# Mutations in a minibinder against a bacterial DUF695 domain-containing protein

The binder covered a surface of this bacterial DUF695 domain-containing protein made up of an exposed β-strand edge rich in acidic residues, the adjoining sheet face with its aromatic side chains, and a short hydrophobic helix near the N-terminus. All structures and binding effects described here were computed, and none was measured.

Target sequence: MSFLSRLFDRSAPQPVQDQAVLIYLDGQGLPDEVYTDCDLMTLEEKLEYELGSGKLGVVDGNEVGPREITIFLYGADAEAMVRGIEPILREYPLCNGARVVVRRGAPGAELREFLVEA

Starting binder, 64 residues: RILDDDELVRIRPLNLEGGRMLFYKIEDGKAYLYVVDENGEVIEESQIFPEEDFRENIKRLLRR

The two are predicted to dock like this:
């Protein structure tokens, strides 16, 4: 089966996952040394550790574009995930100025968001 | 090479065999899609218009 044919299959069911934390990192506005010195993979490992290596939630992937980096977290309790990862968000330089979106339900549920401030 | 295009967005992870990667860019309301092998060669490409259809399909495939 073609890799792209899965993207066009409108009948494919979505995975059951009801809460999310979306982390929108600044992909271009931080000092250049942050992007050369602060690895995204390292950030994701730190996040997974704070999420109890799957007990509280999972790091489900990312998108890396020219202006924005997005990290996707899913779990049963989005507010608990935020509490667990807050120290990493404050400490890891790649997270400076990040916008965090918290969804306490399935896609379409009410959102809240906040900015990470140093 | 397609990997030199600084407007591409890399999507991770996908369950793509062989270390393949998916990239996209949005241009003029259309999504351009590229599957790139472990050597950096484009092995599959497609387009979807309008951009909203691409976004909907990605949400279904990756719950995003």
């Amino acid at each position: 089966m073609s890799f792209l044919s899965r993207l066009f299959d409108r009948s494919a069911p979505q995975p059951v996952q009801d809460q999310a934390v979306l982390i929108y990192l600044d992909g271009q506005g931080l000092p250049d040394e942050v992007y050369t010195d602060c690895d995204l993979m390292t950030l994701e490992e730190k996040l997974e550790y704070e999420l109890g290596s799957g007990k509280l939630g999972v790091v489900d992937g990312n998108e890396v574009g020219p202006r924005e980096i997005t990290i996707f977290l899913y779990g049963a309790d989005a507010e608990a995930m935020v509490r667990g990862i807050e120290p990493i968000l404050r400490e890891y330089p790649l997270c400076n100025g990040a916008r965090v979106v918290v969804r306490r339900g399935a896609p379409g549920a009410e959102l809240r968001e906040f900015l990470v401030e140093a | 090479r397609i990997l030199d295009d600084d407007e591409l967005v890399r999507i991770r992870p996908l369950n793509l065999e062989g270390g393949r990667m998916l990239f996209y860019k949005i241009e003029d309301g259309k999504a351009y899609l590229y599957v790139v092998d472990e050597n950096g060669e484009v092995i599959e490409e497609s387009q979807i218009f309008p951009e909203e259809d691409f976004r909907e399909n990605i949400k279904r495939l990756l719950r995003r």

In the starting model, the binder's first strand paired with the target's edge at Asn62 and Val64. Its third and fourth strands met target Phe3, Leu4 and Phe8, and its C-terminal end reached target Phe72 and Tyr74. Each variant was made from the incumbent, the best design up to that point, and compared with it.

## P13S

Binder Pro13, in the first strand, rested against target Gly61. The predicted effect of P13S was strongly favorable for binding, and the variant became the incumbent.

Ser13 hydrogen-bonded to target Asp60, and binder Leu14 gained a backbone-to-backbone hydrogen bond with the same residue. Binder Arg10 and Arg12 also added contacts with target Asn62. Proline restricts the backbone and lacks an amide hydrogen, so replacing it probably let the strand pairing extend, while the hydroxyl suited the nearby carboxylate.

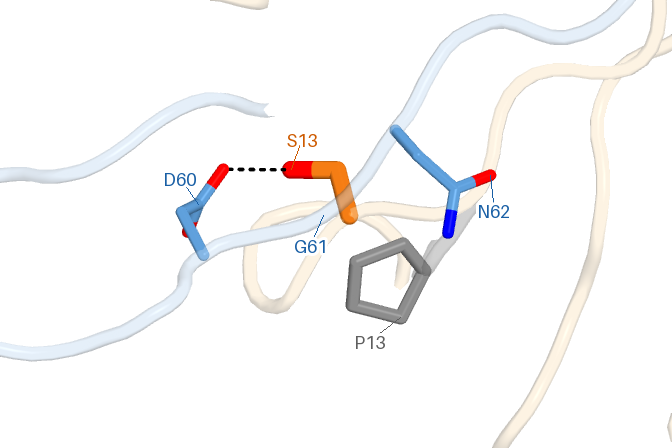
P13S beside target Asp60, Gly61 and Asn62, with the old side chain in gray, the new one in orange and target residues in blue. Each close-up shows one of several predicted models, with close polar atoms joined by dashes; the discussion ignores those that don't recur across predictions.

## R60Y

Arg60, in the binder's helix, lay against target Arg10. Judged against the incumbent, the effect of R60Y was a reduction in predicted binding.

Tyr60 still touched target Arg10, while binder Arg12 lost its packing against target Asn62. Removing one of two neighboring positive charges brought no net benefit, and the local contacts did not explain why.

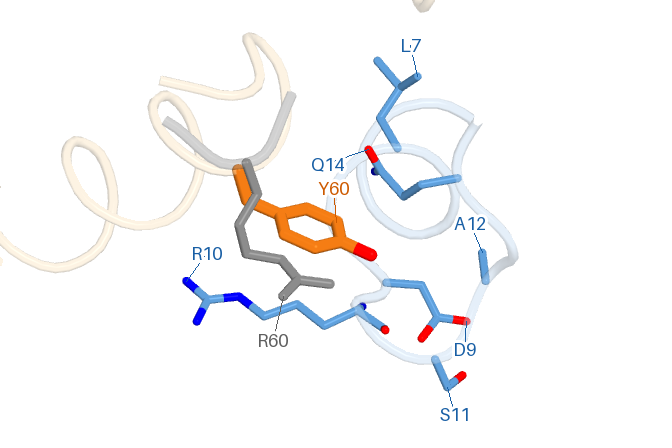
R60Y with target Leu7, Arg10 and Gln14.

## R64N

The binder's last residue, Arg64, formed a salt bridge with target Glu63, leaned on Phe72 and made a backbone hydrogen bond to Arg103. Relative to the incumbent, R64N was predicted to bind far worse.

The variant could not be placed reliably on the target. Asparagine is short and neutral, so it plausibly could not replace arginine's reach and charge.

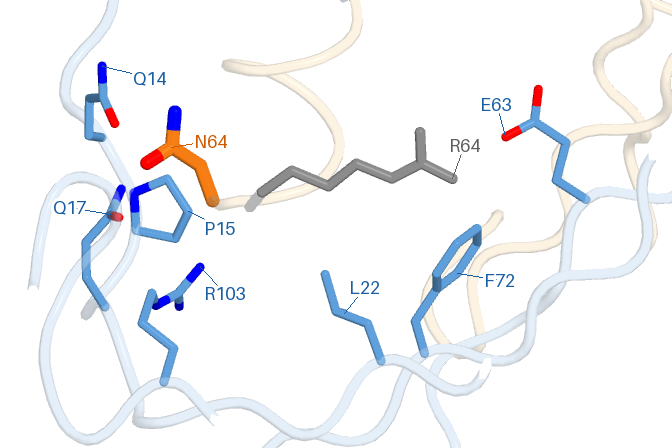
R64N in a superimposed view with target Glu63, Phe72 and Arg103.

## V9A and S46D

Binder Val9, in the first strand, sat against target Glu63 and Gly65, while Ser46, in the fourth, only grazed target Leu4. The computed effect of V9A with S46D was strongly unfavorable for binding.

No dependable bound arrangement emerged. Alanine may have left too little packing at the strand edge, or aspartate may have put a charge too near the hydrophobic helix. The pair did not separate these possibilities.

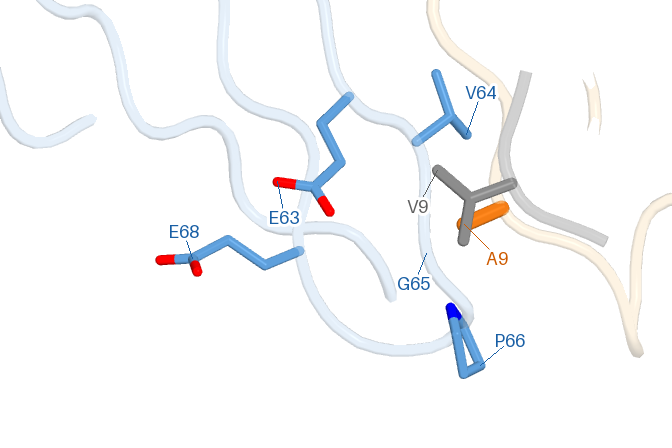
V9A with target Glu63, Val64 and Gly65.

## R64K

This mutation put lysine in place of binder Arg64, which contacted target Glu63, Phe72 and Arg103. Its effect on modelled binding, judged against the incumbent, was a large reduction.

The binder's position became uncertain, as it had with asparagine. Positive charge alone therefore seemed insufficient, and arginine's length or its flat guanidinium group may have mattered.

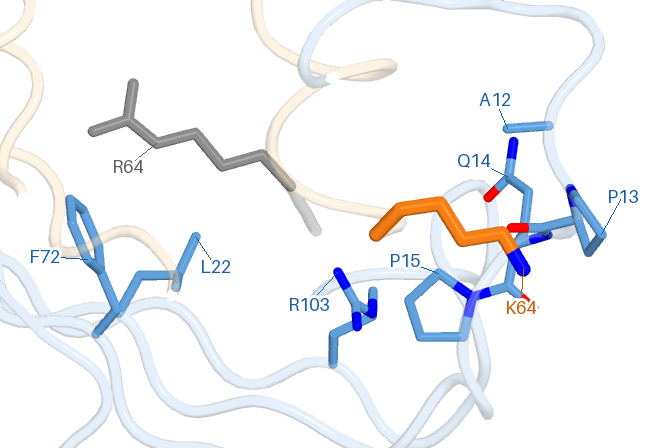
R64K in a superimposed view with target Leu22, Phe72 and Arg103.

## E7I and R20P

Two binder loop residues changed together: Glu7, which formed a salt bridge with target Arg67, and Arg20, which lay against target Phe3. Relative to the incumbent, the variant was expected to bind far worse.

There was no trustworthy complex from which to read new contacts. Isoleucine cannot form a salt bridge and proline could have distorted its loop, so either mutation might have been responsible.

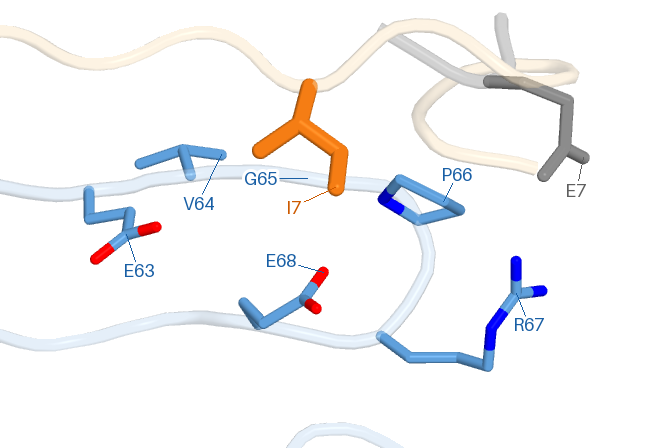
E7I in a superimposed view with target Pro66, Arg67 and Glu68.

## E17L and Q47F

Binder Glu17, in a loop, touched target Phe3 and formed a salt bridge with Arg6. Gln47, in the binder's fourth strand, had no consistent target contact. The predicted effect of E17L with Q47F was favorable for binding, and both mutations were carried forward.

Leu17 kept the Phe3 contact without the salt bridge, and Phe47 still had no steady partner on the target. Elsewhere, binder Phe54 gained packing against target Phe8, and binder Asn15 and Asn57 gained hydrogen bonds to target Asp60 and Arg10, respectively. Binder Leu14 lost its packing against target Asp60, as did Leu16 against target Phe3. Leucine plausibly suited the hydrophobic helix better than glutamate, although an indirect contribution from Phe47 could not be excluded.

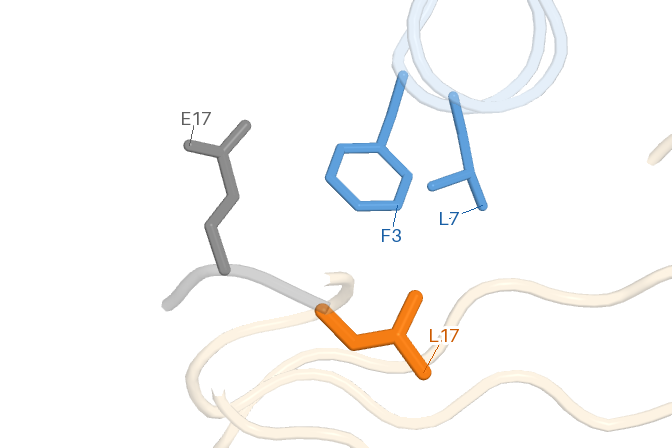
E17L in a superimposed view with target Phe3 and Leu7.

## E56Y and L62E

In the binder's helix, Glu56 only brushed target Arg10, whereas Leu62 packed against target Phe72 and made a backbone hydrogen bond to Tyr74. Judged against the incumbent, the effect of E56Y with L62E was a large reduction in predicted binding.

The model gave no reliable placement. A carboxylate facing the Phe72 ring was a plausible cause, though the tyrosine could also have contributed.

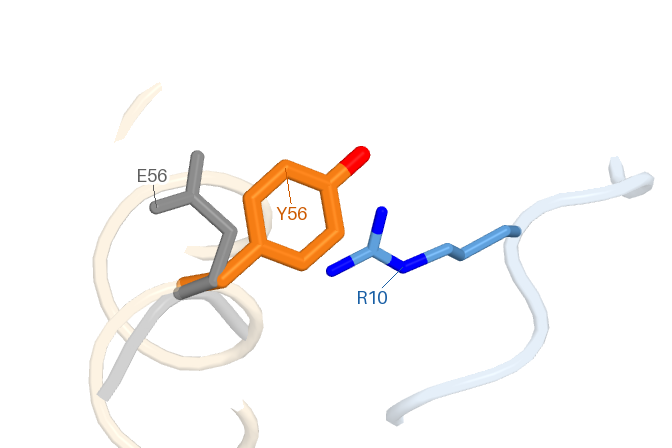
E56Y in a superimposed view with target Arg10.

## R64N in the Leu17 and Phe47 background

In this incumbent, binder Arg64 made only a glancing contact with target Leu22. Relative to that design, R64N was predicted to bind far worse.

Asn64 lightly touched target Leu22, Arg103 and Gly108. Binder Glu44 gained packing against target Ser2, and binder Leu16 lost it against target Leu7. These modest changes did not explain the size of the loss. Since this incumbent already lacked the salt bridge from Arg64, that bridge could not be the whole reason arginine was preferred.

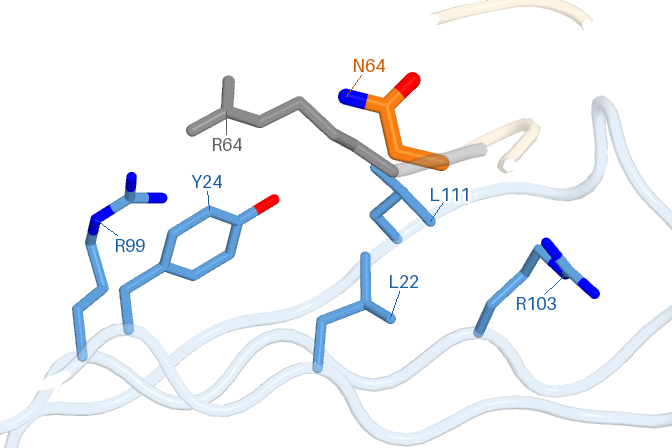
R64N with target Leu22, Tyr24 and Arg103.

## R20Y

Binder Arg20 reached from its loop to target Phe3. The computed effect of R20Y was unfavorable for binding.

Tyr20 also lay against Phe3, and binder Leu17 added a contact with target Leu7. The contacts offered no clear reason for the decline, but pairing one aromatic ring with another was evidently no advantage here.

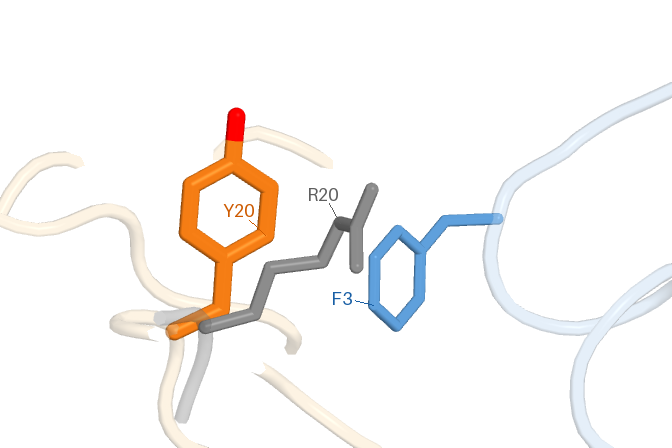
R20Y with target Phe3.

## N15S and R63K

Binder Asn15, in the loop after the first strand, touched target Asp60 and made a backbone hydrogen bond to it. Arg63, at the end of the binder's helix, made a backbone hydrogen bond to target Arg103 and rested on Pro107. The effect of N15S with R63K on predicted binding, judged against the incumbent, was an improvement, and both were kept.

Ser15 retained the backbone bond to target Asp60 and added a side-chain hydrogen bond. Lys63 formed a salt bridge with target Glu63 and lay against Phe72. Binder Arg60 gained packing against target Arg10, while binder Asn57 lost its hydrogen bond there and Leu16 lost contact with target Leu7. Each new side chain offered a suitable partner to an acidic residue, so either or both could have supplied the gain.

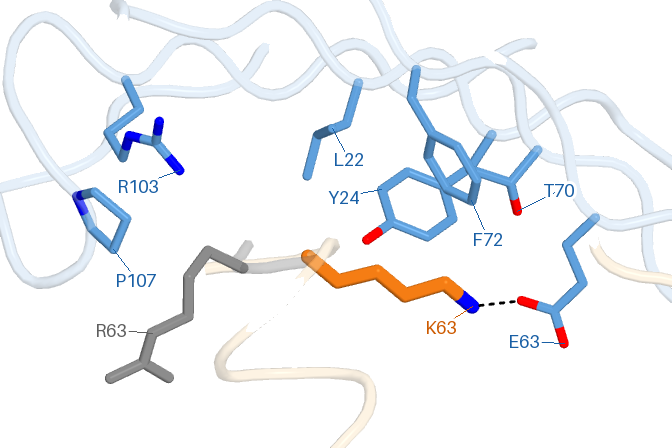
R63K with target Glu63, Phe72, Arg103 and Pro107.

## N57D and R60L

In the binder's helix, Asn57 touched target Phe8, while Arg60 hydrogen-bonded to the Phe8 backbone and lay against target Arg10. Relative to the incumbent, N57D with R60L was expected to bind worse.

The binder shifted, leaving Asp57 grazing target Ser2 and Leu4 and Leu60 without a steady contact. Binder Leu16 and Leu17 picked up target Phe8, and Leu17 also reached Leu7, but binder Leu17 and Arg20 left target Phe3 and Val35 left target Leu4. The lost hydrogen bond or the new negative charge may have unsettled the fit against the target's helix.

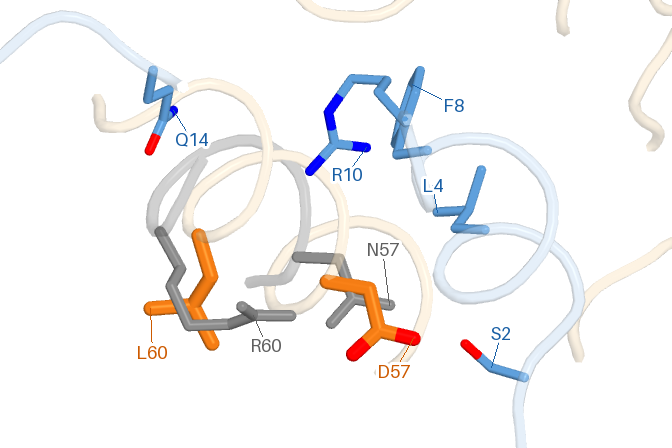
N57D and R60L with target Ser2, Leu4, Phe8 and Arg10.

## L33W

Leu33, in the binder's third strand, packed against target Leu4. The predicted effect of L33W was strongly unfavorable for binding.

No well-defined complex was obtained. Tryptophan is also hydrophobic, but its large, rigid ring system probably did not fit the space that leucine had filled.

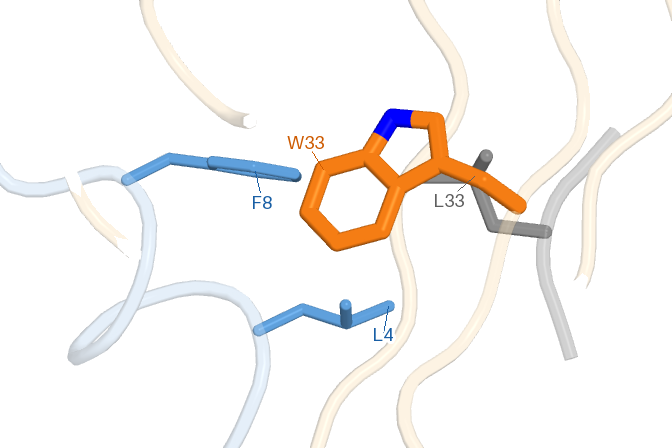
L33W in a superimposed view with target Leu4 and Phe8.

## L62Q

Binder Leu62 sat on target Phe72, with its backbone hydrogen-bonded to Tyr74. Judged against the incumbent, the effect of L62Q was a large reduction in computed binding.

The variant had no convincing bound position. Glutamine is neutral, so the likely problem was the loss of a nonpolar partner for Phe72. That reading also fitted the earlier variant containing L62E.

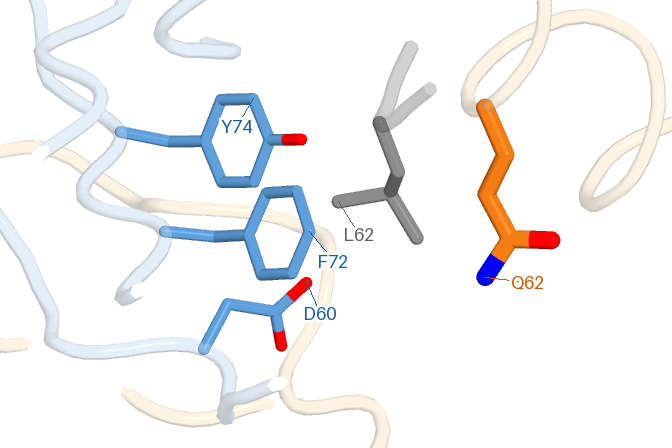
L62Q with target Asp60, Phe72 and Tyr74.

## V9T

Binder Val9 contacted target Glu63 and Gly65 along the paired strands. Relative to the incumbent, V9T was predicted to bind far worse.

Thr9 kept both contacts, but the salt bridge between binder Glu7 and target Arg67 disappeared. Threonine has nearly valine's shape, with a hydroxyl replacing a methyl. This end of the strand may need valine's full nonpolar bulk, which the variant containing V9A also lacked.

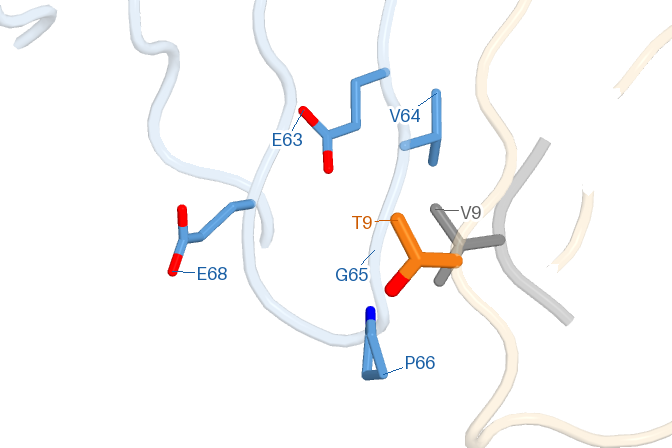
V9T with target Glu63, Gly65 and Pro66.

## I11G and S13G

In the binder's first strand, Ile11 lay against target Glu63 and Ser13 hydrogen-bonded to target Asp60. The modelled effect of I11G with S13G was strongly unfavorable for binding.

The binder could not be located on the target with confidence. The glycines removed both side chains and probably made the pairing strand too flexible, though their separate effects remained unknown.

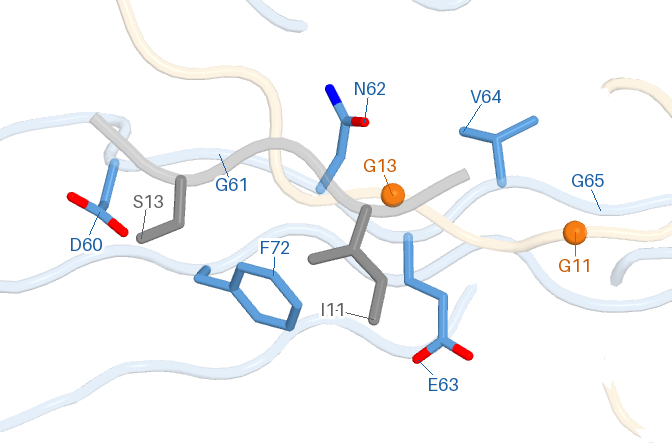
I11G and S13G in a superimposed view with target Asp60, Asn62 and Glu63.

## L14N and R20V

In the binder's loops, Leu14 shared a backbone hydrogen bond with target Asp60, and Arg20 touched target Phe3. The effect of L14N with R20V, judged against the incumbent, was a reduction in predicted binding.

Asn14 and Val20 preserved those interactions, and binder Leu17 gained contact with target Leu7, so the contacts left the decline unexplained. It resembled the result for R20Y, but L14N might have shared responsibility.

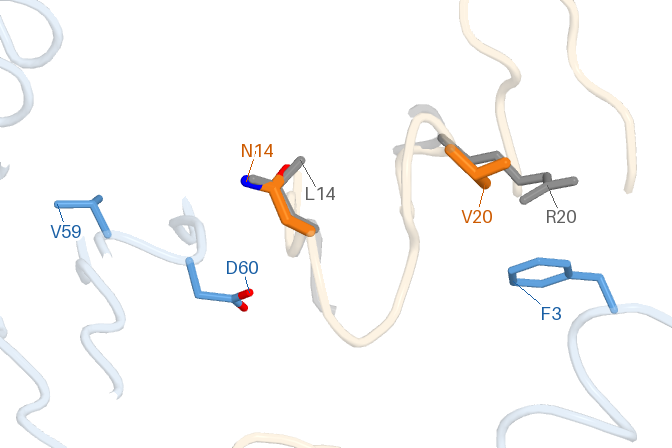
L14N and R20V with target Phe3, Val59 and Asp60.

## E44V

Glu44, in the binder's fourth strand, hydrogen-bonded to target Ser2 and to the backbone of Phe3 and Leu4, and it also packed against Leu4. Relative to the incumbent, E44V was expected to bind far worse.

The binder moved, and Val44 met target Leu7. Binder Leu17 traded target Phe3 for Phe8, while binder Arg20 and Leu33 lost target Phe3 and Leu4, respectively. Glutamate had probably capped the exposed amide groups at the start of the target's helix and held it in register, which valine cannot do.

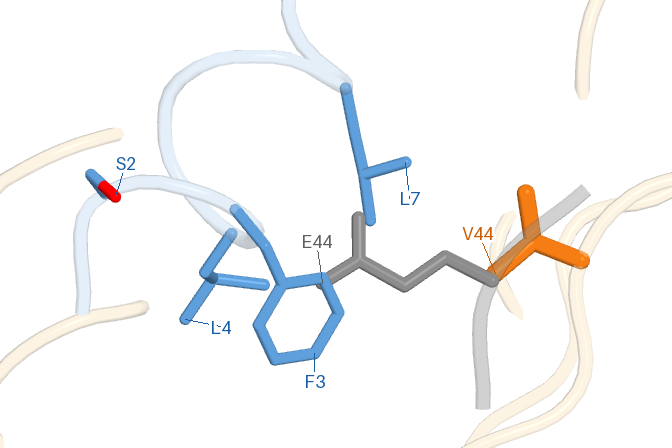
E44V with target Ser2, Phe3, Leu4 and Leu7.

## P13S, N15S, E17L, Q47F and R63K together

The best design overall carried these five mutations. It was predicted to bind far better than the starting binder, and its interface was modelled with confidence.

Final binder: RILDDDELVRIRSLSLLGGRMLFYKIEDGKAYLYVVDENGEVIEESFIFPEEDFRENIKRLLKR

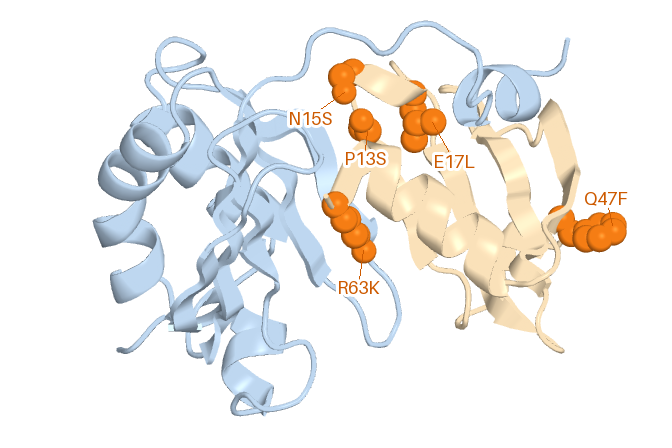
The whole final complex, with the target in pale blue, the binder in pale orange and side chains that differ from the start as orange spheres.

## What the predictions favored

Along the target's strand edge, the predictions favored backbone pairing with Asp60, Asn62 and Val64. The preferred binder had nonpolar, branched Val9 and Ile11, an acidic Glu7 facing target Arg67, and small hydroxyl side chains at positions 13 and 15 facing target Asp60. Of the retained mutations, only P13S was tested alone.

At the target's N-terminal helix, they favored hydrophobic cover for Phe3, Leu4, Leu7 and Phe8, supplied by binder Leu17, Leu33, Val35, Ile48, Phe54 and Leu61. Binder Glu44 appeared to anchor the start of that helix, and arginine was preferred at binder positions 20 and 60. On the sheet face, they favored nonpolar Leu62 against target Phe72, Lys63 within reach of target Glu63, and a terminal Arg64, for which neither lysine nor asparagine could substitute.

The predictions argued against proline at binder position 13, two glycines in the pairing strand, polar replacements at 9 or 62, a bulky ring at 33, and a hydrophobic replacement for the carboxylate at 44.